The target is a type II toxin-antitoxin system PemK/MazF family toxin from Lactobacillus acetotolerans.

Target sequence: MVKPNDIIIATIGFIDIDMSKQRPVLILQIIGKYYYVFPITSKYKNKSQFIKKHRYCKIKDWEEIGLVKPSWIDIGHLVKINKDKALNENINPIATLSTDDITRLADFILDNNPKIKIQEQFPYKNK

Starting minibinder sequence: MTEEEAIEIFKEIAKEIAKESKNPDDTIDFSRIFKDAYAKYGKKFSKKYFKIVFLQFFAYYLEFQ

A model of the two together, with the target as the first chain:
């Protein structure tokens, strides 16, 4: 069973291409059948300096919690995911944020004051 | 204070945020809302604890929106 601060693999659709991809996401909260998540990315170097500084929060303890490569939390987007449509039953977390990274995330969000837009998961086909 | 009592406080904070913070473009201004919520409700918590739990309960704002 998953809980806040767990990292799971979720299927997220993309508006600009006719496909969806599995990628890691951080669970912020669970309400009913919905997960509210921040996306996680390892593709840091190709982003603008603004995004790097103000939107991508590094998971410093990524190796200790079992992630395979350096990873960042994208605090610019909050995604609402329907458990029944986006995830297999019996999903298990791949990692859980350390206490230090939870604290760094909270500070990062409040220090950068992102104007977060809420996104629904887009139902792009996986065919 | 019990953990259950703290949870109910943060749920009430989220409801208040939803009533006060309807942005025209559906964005969330975390820093402004945190400052106001901490001023009203934060004295019984460490600031670090309040900060962490506040952000987790912010999802209830989405439900009440």
């Amino acid at each position: 069973m998953v809980k806040p601060n767990d990292i799971i693999i979720a299927t997220i659709g993309f508006i600009d291409i006719d496909m969806s991809k599995q990628r890691p996401v951080l669970i912020l909260q669970i309400i009913g059948k919905y997960y509210y998540v921040f996306p996680i990315t390892s593709k840091y170097k190709n982003k603008s300096q603004f995004i790097k500084k103000h939107r991508y929060c590094k998971i410093k303890d990524w190796e200790e919690i079992g992630l395979v490569k350096p990873s960042w939390i994208d605090i610019g987007h909050l995604v609402k995911i329907n458990k029944d449509k986006a995830l297999n039953e019996n999903i298990n977390p791949i990692a859980t944020l350390s206490t230090d990274d939870i604290t760094r995330l909270a500070d990062f969000i409040l220090d950068n004051n992102p104007k977060i837009k809420i996104q629904e998961q887009f139902p792009y086909k996986n065919k | 204070m019990t953990e259950e009592e703290a949870i109910e406080i943060f749920k009430e904070i989220a409801k208040e945020i939803a009533k006060e913070s309807k942005n025209p473009d559906d964005t969330i201004d975390f820093s402004r809302i945190f400052k106001d919520a901490y001023a009203k409700y934060g004295k019984k918590f460490s600031k670090k604890y309040f900060k962490i739990v506040f952000l987790q309960f912010f999802a209830y704002y989405l439900e009440f929106q």

All structures and binding outcomes described here are computed, not measured.

The first round makes the binder mutations S31W and Y60V. Ser31, in helix 2, hydrogen-bonds to the target's Asn113 and Leu110 backbone, while Tyr60, in helix 3, rests against target Gln29 and Ile31. The pair is predicted to impair binding severely. The variant cannot be placed reliably on the target, so no contacts explain the result, although tryptophan may be hard to fit here. The starting design remains the baseline.

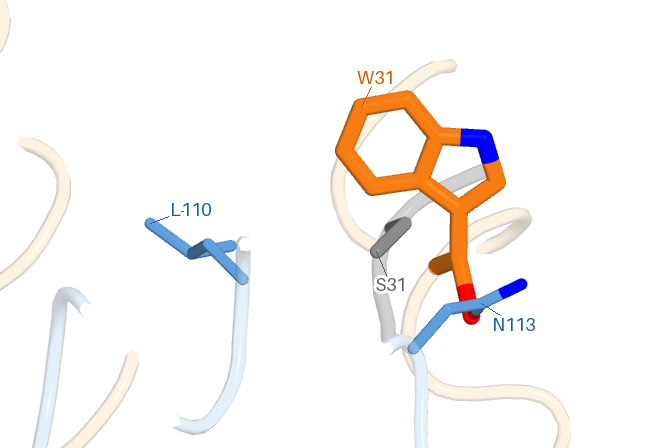
S31W beside target Leu110 and Asn113, with the old side chain gray, the new one orange and target residues blue. Here and below, any dashes link polar atoms that lie close in one sampled model; the discussion ignores those that don't recur across predictions.

Round 2 combines K48L and I52L, at positions touching target Thr103 and Ile102, respectively. The variant is inferior by the score. Leu52 still meets Ile102, but Leu48 only grazes Thr103, and several hydrogen bonds to target Asn113 disappear. Leucine may suit the polar surroundings of position 48 poorly, though either mutation could be responsible.

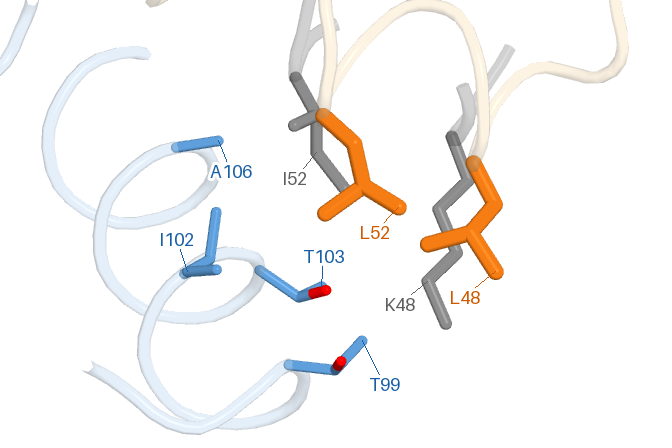
K48L and I52L with target Thr99, Ile102, Thr103 and Ala106.

Round 3 introduces L55I and F58I in helix 3. Leu55 lies against target Ala106 and Ile109, whereas Phe58 has no lasting contact. This design is predicted to bind far better. Ile55 settles against the target helix at Ile102, Leu105 and Ala106, and Ile58 reaches target Leu28 and Ile109. The binder's Lys48 also gains a salt bridge to target Asp100. Together, the compact branched side chains probably fit this hydrophobic surface more closely. Both enter the baseline.

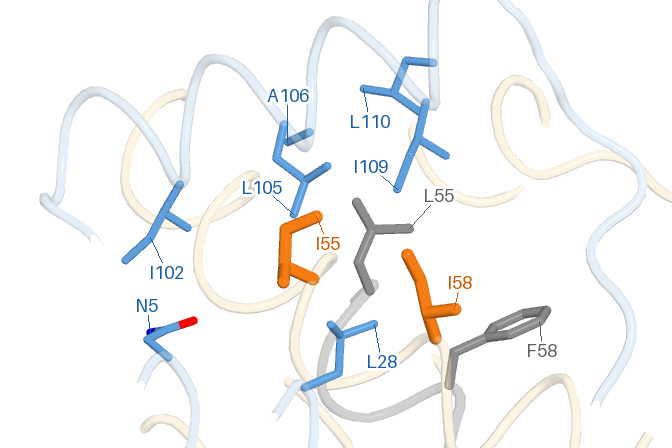
L55I and F58I among target Leu28, Ile102, Leu105, Ala106 and Ile109.

Round 4 tests Q56L and L62V. Gln56 touches target Pro4 and bonds through its backbone to target Gln29; Leu62 sits against target Leu78, Ile116 and Ile118. The mutations are predicted to improve binding, and both are kept. The new residues have the same partners, while binder Phe30 and Phe54 gain contacts with target Pro114 and Ala106, respectively. Leucine plausibly suits the nonpolar proline ring, and a backbone hydrogen bond does not require glutamine's side chain.

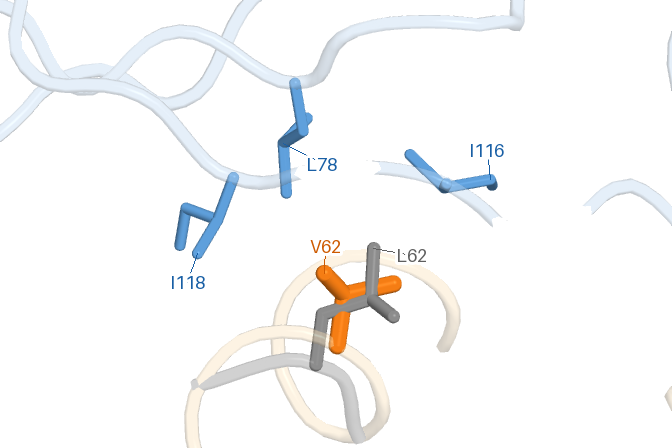
L62V with target Leu78, Ile116 and Ile118.

In round 5 the mutations are S31D and K48R. Ser31 bonds to the target's Leu110 backbone, and Lys48 lies along target Thr99 and Thr103 while pairing with Asp100. By the score, the result is far inferior. Asp31 contacts target Asn113 instead of Leu110, and Arg48 merely brushes Thr103. The loss of the earlier polar contacts may contribute: keeping a positive charge does not guarantee keeping a salt bridge.

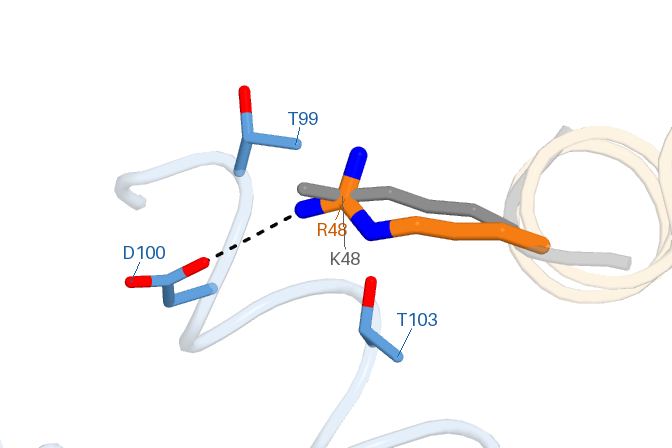
K48R near target Thr99, Asp100 and Thr103.

Round 6 pairs I58L with E63N. Ile58 contacts target Leu28 and Ile109, while Glu63 hydrogen-bonds to target Tyr36, forms a salt bridge with Lys80 and touches Ile118. The variant is predicted to bind much worse. Leu58 retains its partners, but Asn63 has only a glancing contact with Ile118. The shorter, neutral asparagine is the likelier cause, since it cannot complement the lysine's charge.

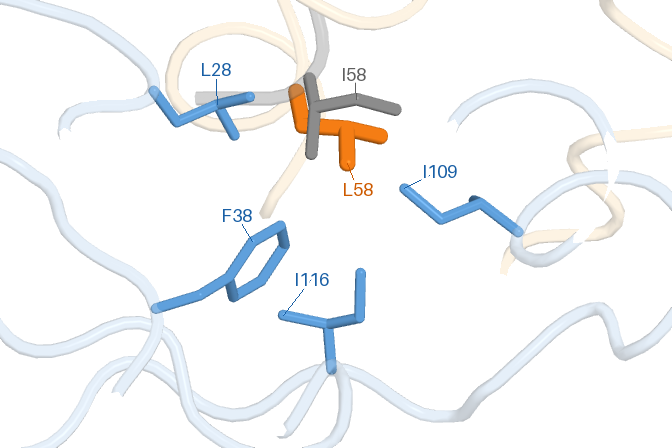
I58L with target Leu28, Phe38, Ile109 and Ile116.

Round 7 applies S31F and F34Y. Both old residues meet target Leu110, Ser31 by a hydrogen bond to its backbone and Phe34 by nonpolar contact. The combination is predicted to impair binding. Tyr34 stays against Leu110, whereas Phe31 only skims it and target Asn113. Phenylalanine lacks serine's hydroxyl and appears to offer little in exchange.

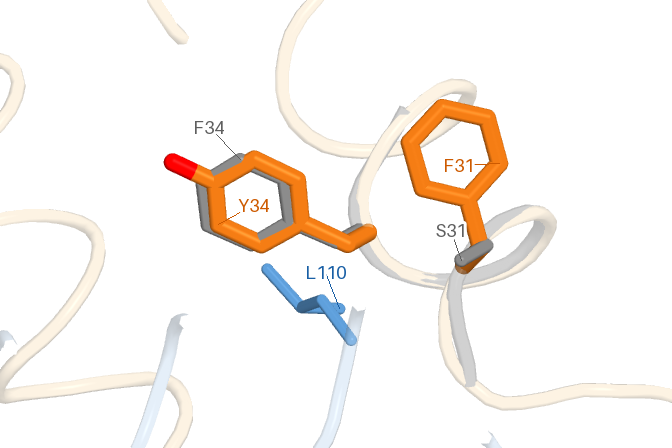
S31F and F34Y beside target Leu110.

Round 8 makes L56F and Y60F. Leu56 contacts target Pro4 and Gln29, and Tyr60 contacts target Gln29 and Ile31. This design is greatly inferior by the score. Phe60 keeps its partners, but Phe56 leaves Pro4 for target Asn5, Leu28 and Ile102. Binder Ser31 loses its hydrogen bond and Phe54 loses contacts with the target helix, suggesting that the larger ring at 56 shifts how the binder sits.

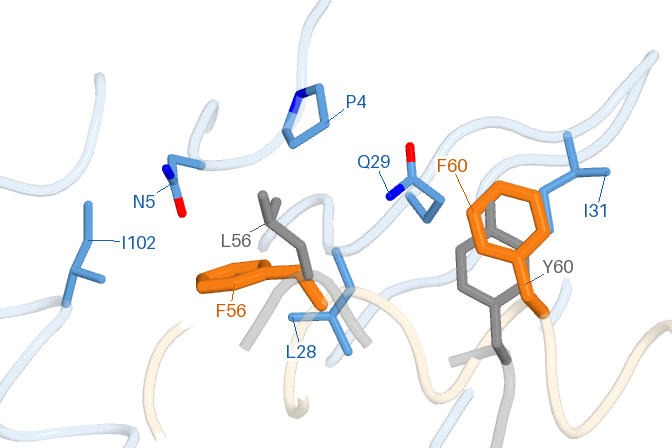
L56F and Y60F with target Pro4, Asn5, Leu28, Gln29, Ile31 and Ile102.

Round 9 brings I9L and F30L. Ile9, in helix 1, has no stable partner on the target; Phe30 nestles among target Ile109, Asn113, Pro114 and Ile116. The variant is predicted to bind worse. Leu9 remains out of contact, and Leu30 keeps only Ile116 and a backbone hydrogen bond to Asn113. Reduced hydrophobic coverage, with too little gained in return, may be the cause. The round 4 design is still the baseline.

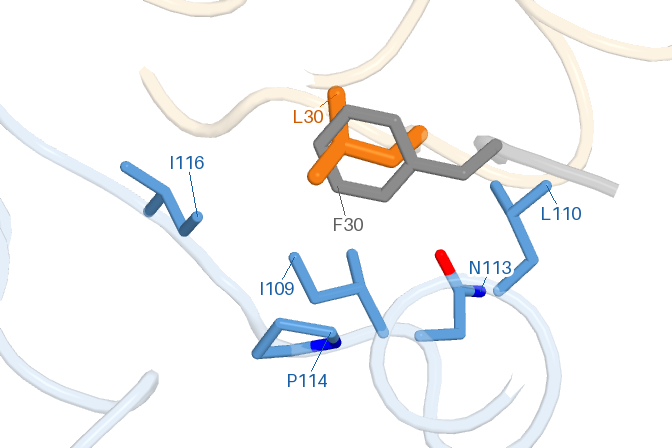
F30L among target Ile109, Leu110, Asn113, Pro114 and Ile116.

Round 10 tries D29I and K48Y. Asp29, in the loop before helix 2, touches target Asn113, and Lys48 engages target Thr99, Asp100 and Thr103. These mutations are predicted to impair binding greatly. No dependable model of the complex emerges, so the cost of removing charged groups beside polar target residues can only be surmised.

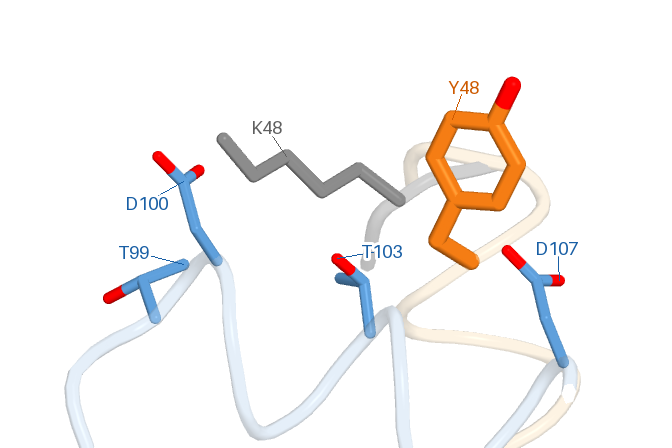
K48Y, with the variant laid onto the baseline's pose, near target Thr99, Asp100, Thr103 and Asp107.

Round 11 combines N23R, F30L, S31K and A59P. The loop residue Asn23 has no regular contact, Phe30 covers target Ile109, Asn113, Pro114 and Ile116, Ser31 bonds to target Leu110, and Ala59 touches target Gln29 and Tyr36. The design is superior by the score, and all four mutations join the baseline.

Arg23 hydrogen-bonds to the side chain and backbone of target Asn113. It approaches the like-charged target Lys115, but that lysine gains a salt bridge with binder Asp25. Leu30 and Lys31 bond to Asn113 through their backbones, and Lys31 also lies against target Leu110. Pro59 adds target Leu28 and Leu78 to alanine's contacts. Since F30L also appears in the inferior design of round 9, these gains may be offsetting its cost, but no mutation is isolated.

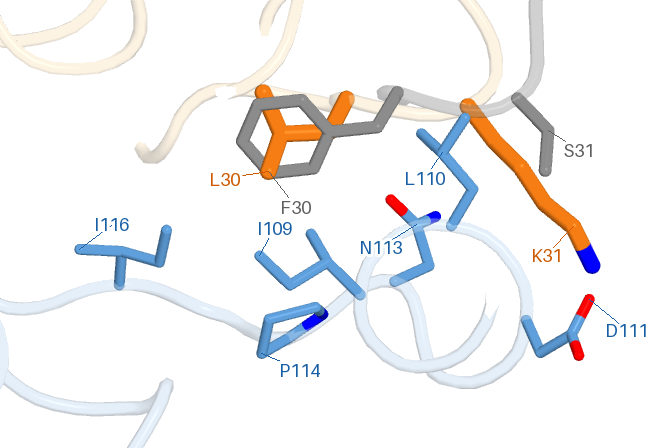
F30L and S31K with target Ile109, Leu110, Asn113, Pro114 and Ile116.

Round 12 introduces R23I, K51V, E63R and F64M. Arg23 bonds to target Asn113, Lys51 and Glu63 form salt bridges with target Asp107 and Lys80, respectively, and Phe64 touches target Ile31 and Tyr36. The variant is predicted to bind far worse. Ile23 and Met64 disengage, Val51 reaches only target Ala106, and Arg63 retains Tyr36 but not Lys80. Losing polar pairings across the interface probably accounts for much of the decline.

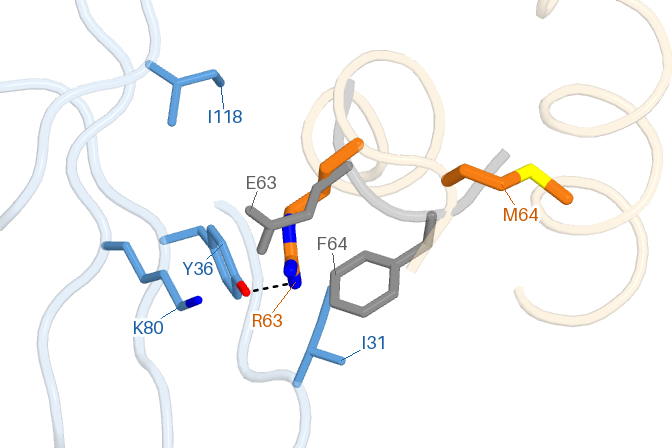
E63R and F64M with target Ile31, Tyr36, Lys80 and Ile118.

Round 13 tests I7A and F64V. Ile7, in helix 1, makes no persistent contact, while Phe64 leans on target Ile31 and Tyr36. Predicted binding is essentially unchanged, and the baseline stands. Neither new residue holds on to the target, which suggests that the contacts of Phe64 are dispensable.

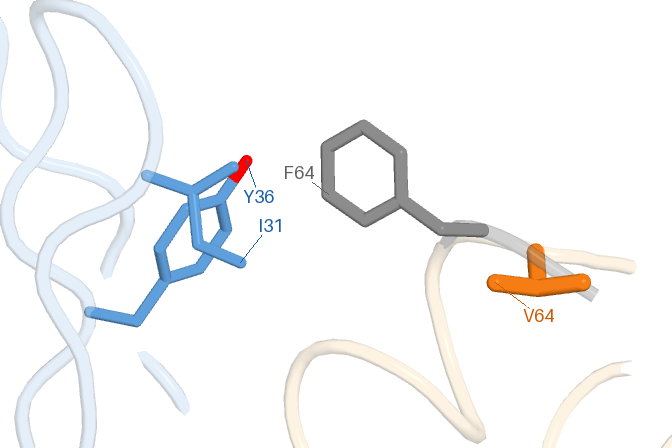
F64V beside target Ile31 and Tyr36.

Round 14 makes K31R, F54H, I55V and E63D. Lys31, Phe54 and Ile55 all touch target Leu110, with Lys31 also meeting target Asn113 and Ile55 target Ala106 and Ile109. Glu63 engages target Tyr36 and Lys80. The result is far inferior by the score. Arg31 gains hydrogen bonds to the target backbone at Leu110 and Asp111, and Asp63 preserves glutamate's polar contacts. However, His54 scarcely reaches Leu110 and Val55 loses it, so thinner nonpolar cover there may outweigh the new bonds.

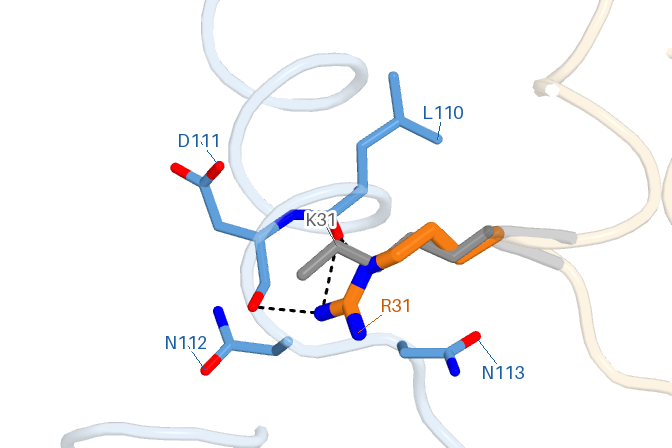
K31R near target Leu110, Asp111, Asn112 and Asn113.

Round 15 applies I28V, L30I, I52V and F57L. In that order, the old residues brush target Pro114, bond through the backbone to Asn113, touch Ile102 and touch Gln29. The set is predicted to impair binding sharply. Ile30 and Val52 keep their partners, Val28 loses contact and Leu57 nearly does. Binder Arg23 also loses its hold on Asn113, hinting that even conservative substitutions can displace a nearby loop.

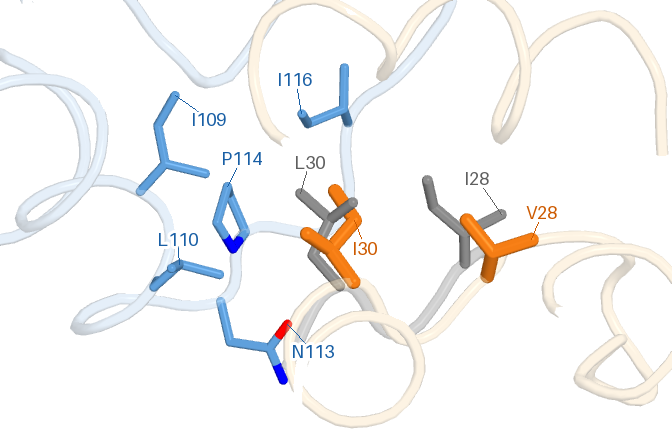
I28V and L30I with target Ile109, Leu110, Asn113, Pro114 and Ile116.

In round 16 the mutations are I28V, F54M, L56N and F64W. Ile28 grazes target Pro114; Phe54 meets target Leu110; Leu56 contacts target Pro4, Leu28 and Gln29; and Phe64 touches target Ile31 and Tyr36. This variant is predicted to bind worse. Val28 changes little, Met54 and Trp64 make no lasting contact, and Asn56 adds hydrogen bonds to the target's Asn5 and Leu28 backbone. Those bonds apparently do not repay the lost hydrophobic contact.

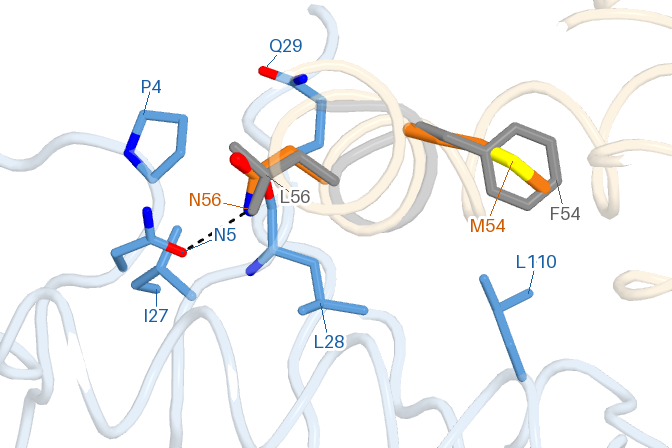
F54M and L56N with target Pro4, Asn5, Leu28, Gln29 and Leu110.

Round 17 combines K31A, I52Y, I55M and F64N. Lys31 touches target Leu110 and Asn113; Ile52 meets target Ile102; Ile55 lies on target Ala106, Ile109 and Leu110; and Phe64 contacts target Ile31 and Tyr36. By the score, the design is inferior. Tyr52 gains a hydrogen bond to target Asn5, Met55 extends to target Leu28 and Leu105, and Asn64 disengages. Both Ala31 and Met55 give up Leu110, which may again contribute.

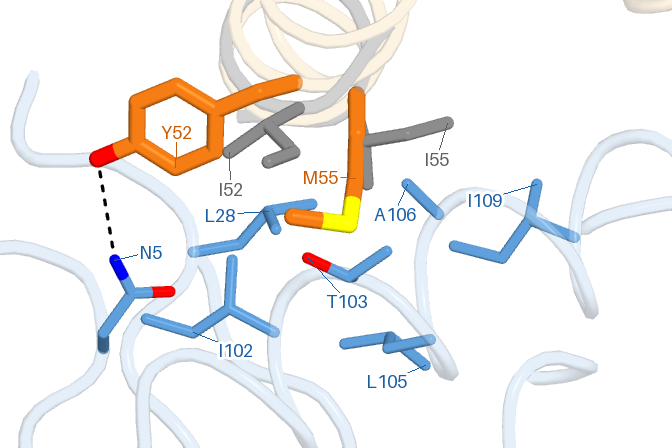
I52Y and I55M with target Asn5, Leu28, Ile102, Leu105, Ala106 and Ile109.

The best design is therefore that of round 11, which is predicted to bind far better than the start. It carries N23R, F30L, S31K, L55I, Q56L, F58I, A59P and L62V.

Final sequence: MTEEEAIEIFKEIAKEIAKESKRPDDTIDLKRIFKDAYAKYGKKFSKKYFKIVFILFIPYYVEFQ

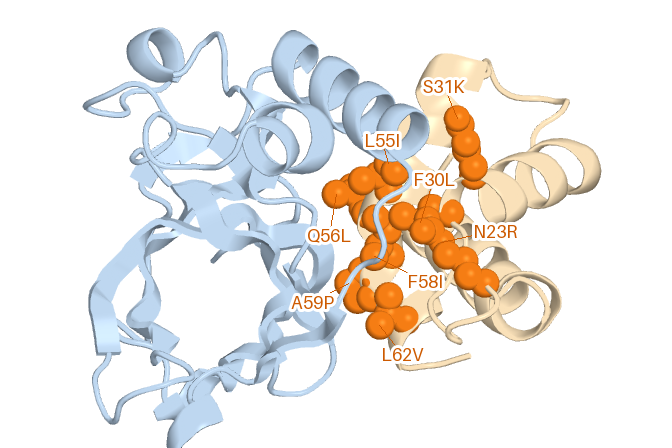
The final complex, with the target pale blue, the binder pale orange and side chains that differ from the start as orange spheres.

Against this target, the predictions favor a compact nonpolar face on binder helix 3. Ile55, Leu56, Ile58, Pro59 and Val62 cover the target's Pro4, Leu28, Leu78, Ala106, Ile109 and their neighbors, while binder Phe34 and Phe54 help enclose target Leu110. Around this core they favor complementary polar groups: binder Glu63 for target Tyr36 and Lys80, binder Lys51 for target Asp107, and binder Lys48 beside target Thr103. The target loop at Asn113 and Lys115 is best served by the binder's Arg23, Asp25 and Asp29, together with the backbone at positions 30 and 31.

Because the mutations come in groups, the cautions are inferences. The predictions disfavor aromatic or acidic residues at binder position 31, a bulky ring at 56, replacement of Lys48, removal of the negative charge at 63, and trading nonpolar contact at 54 to 56 for extra hydrogen bonds. Binder positions 7 and 64 appear more tolerant.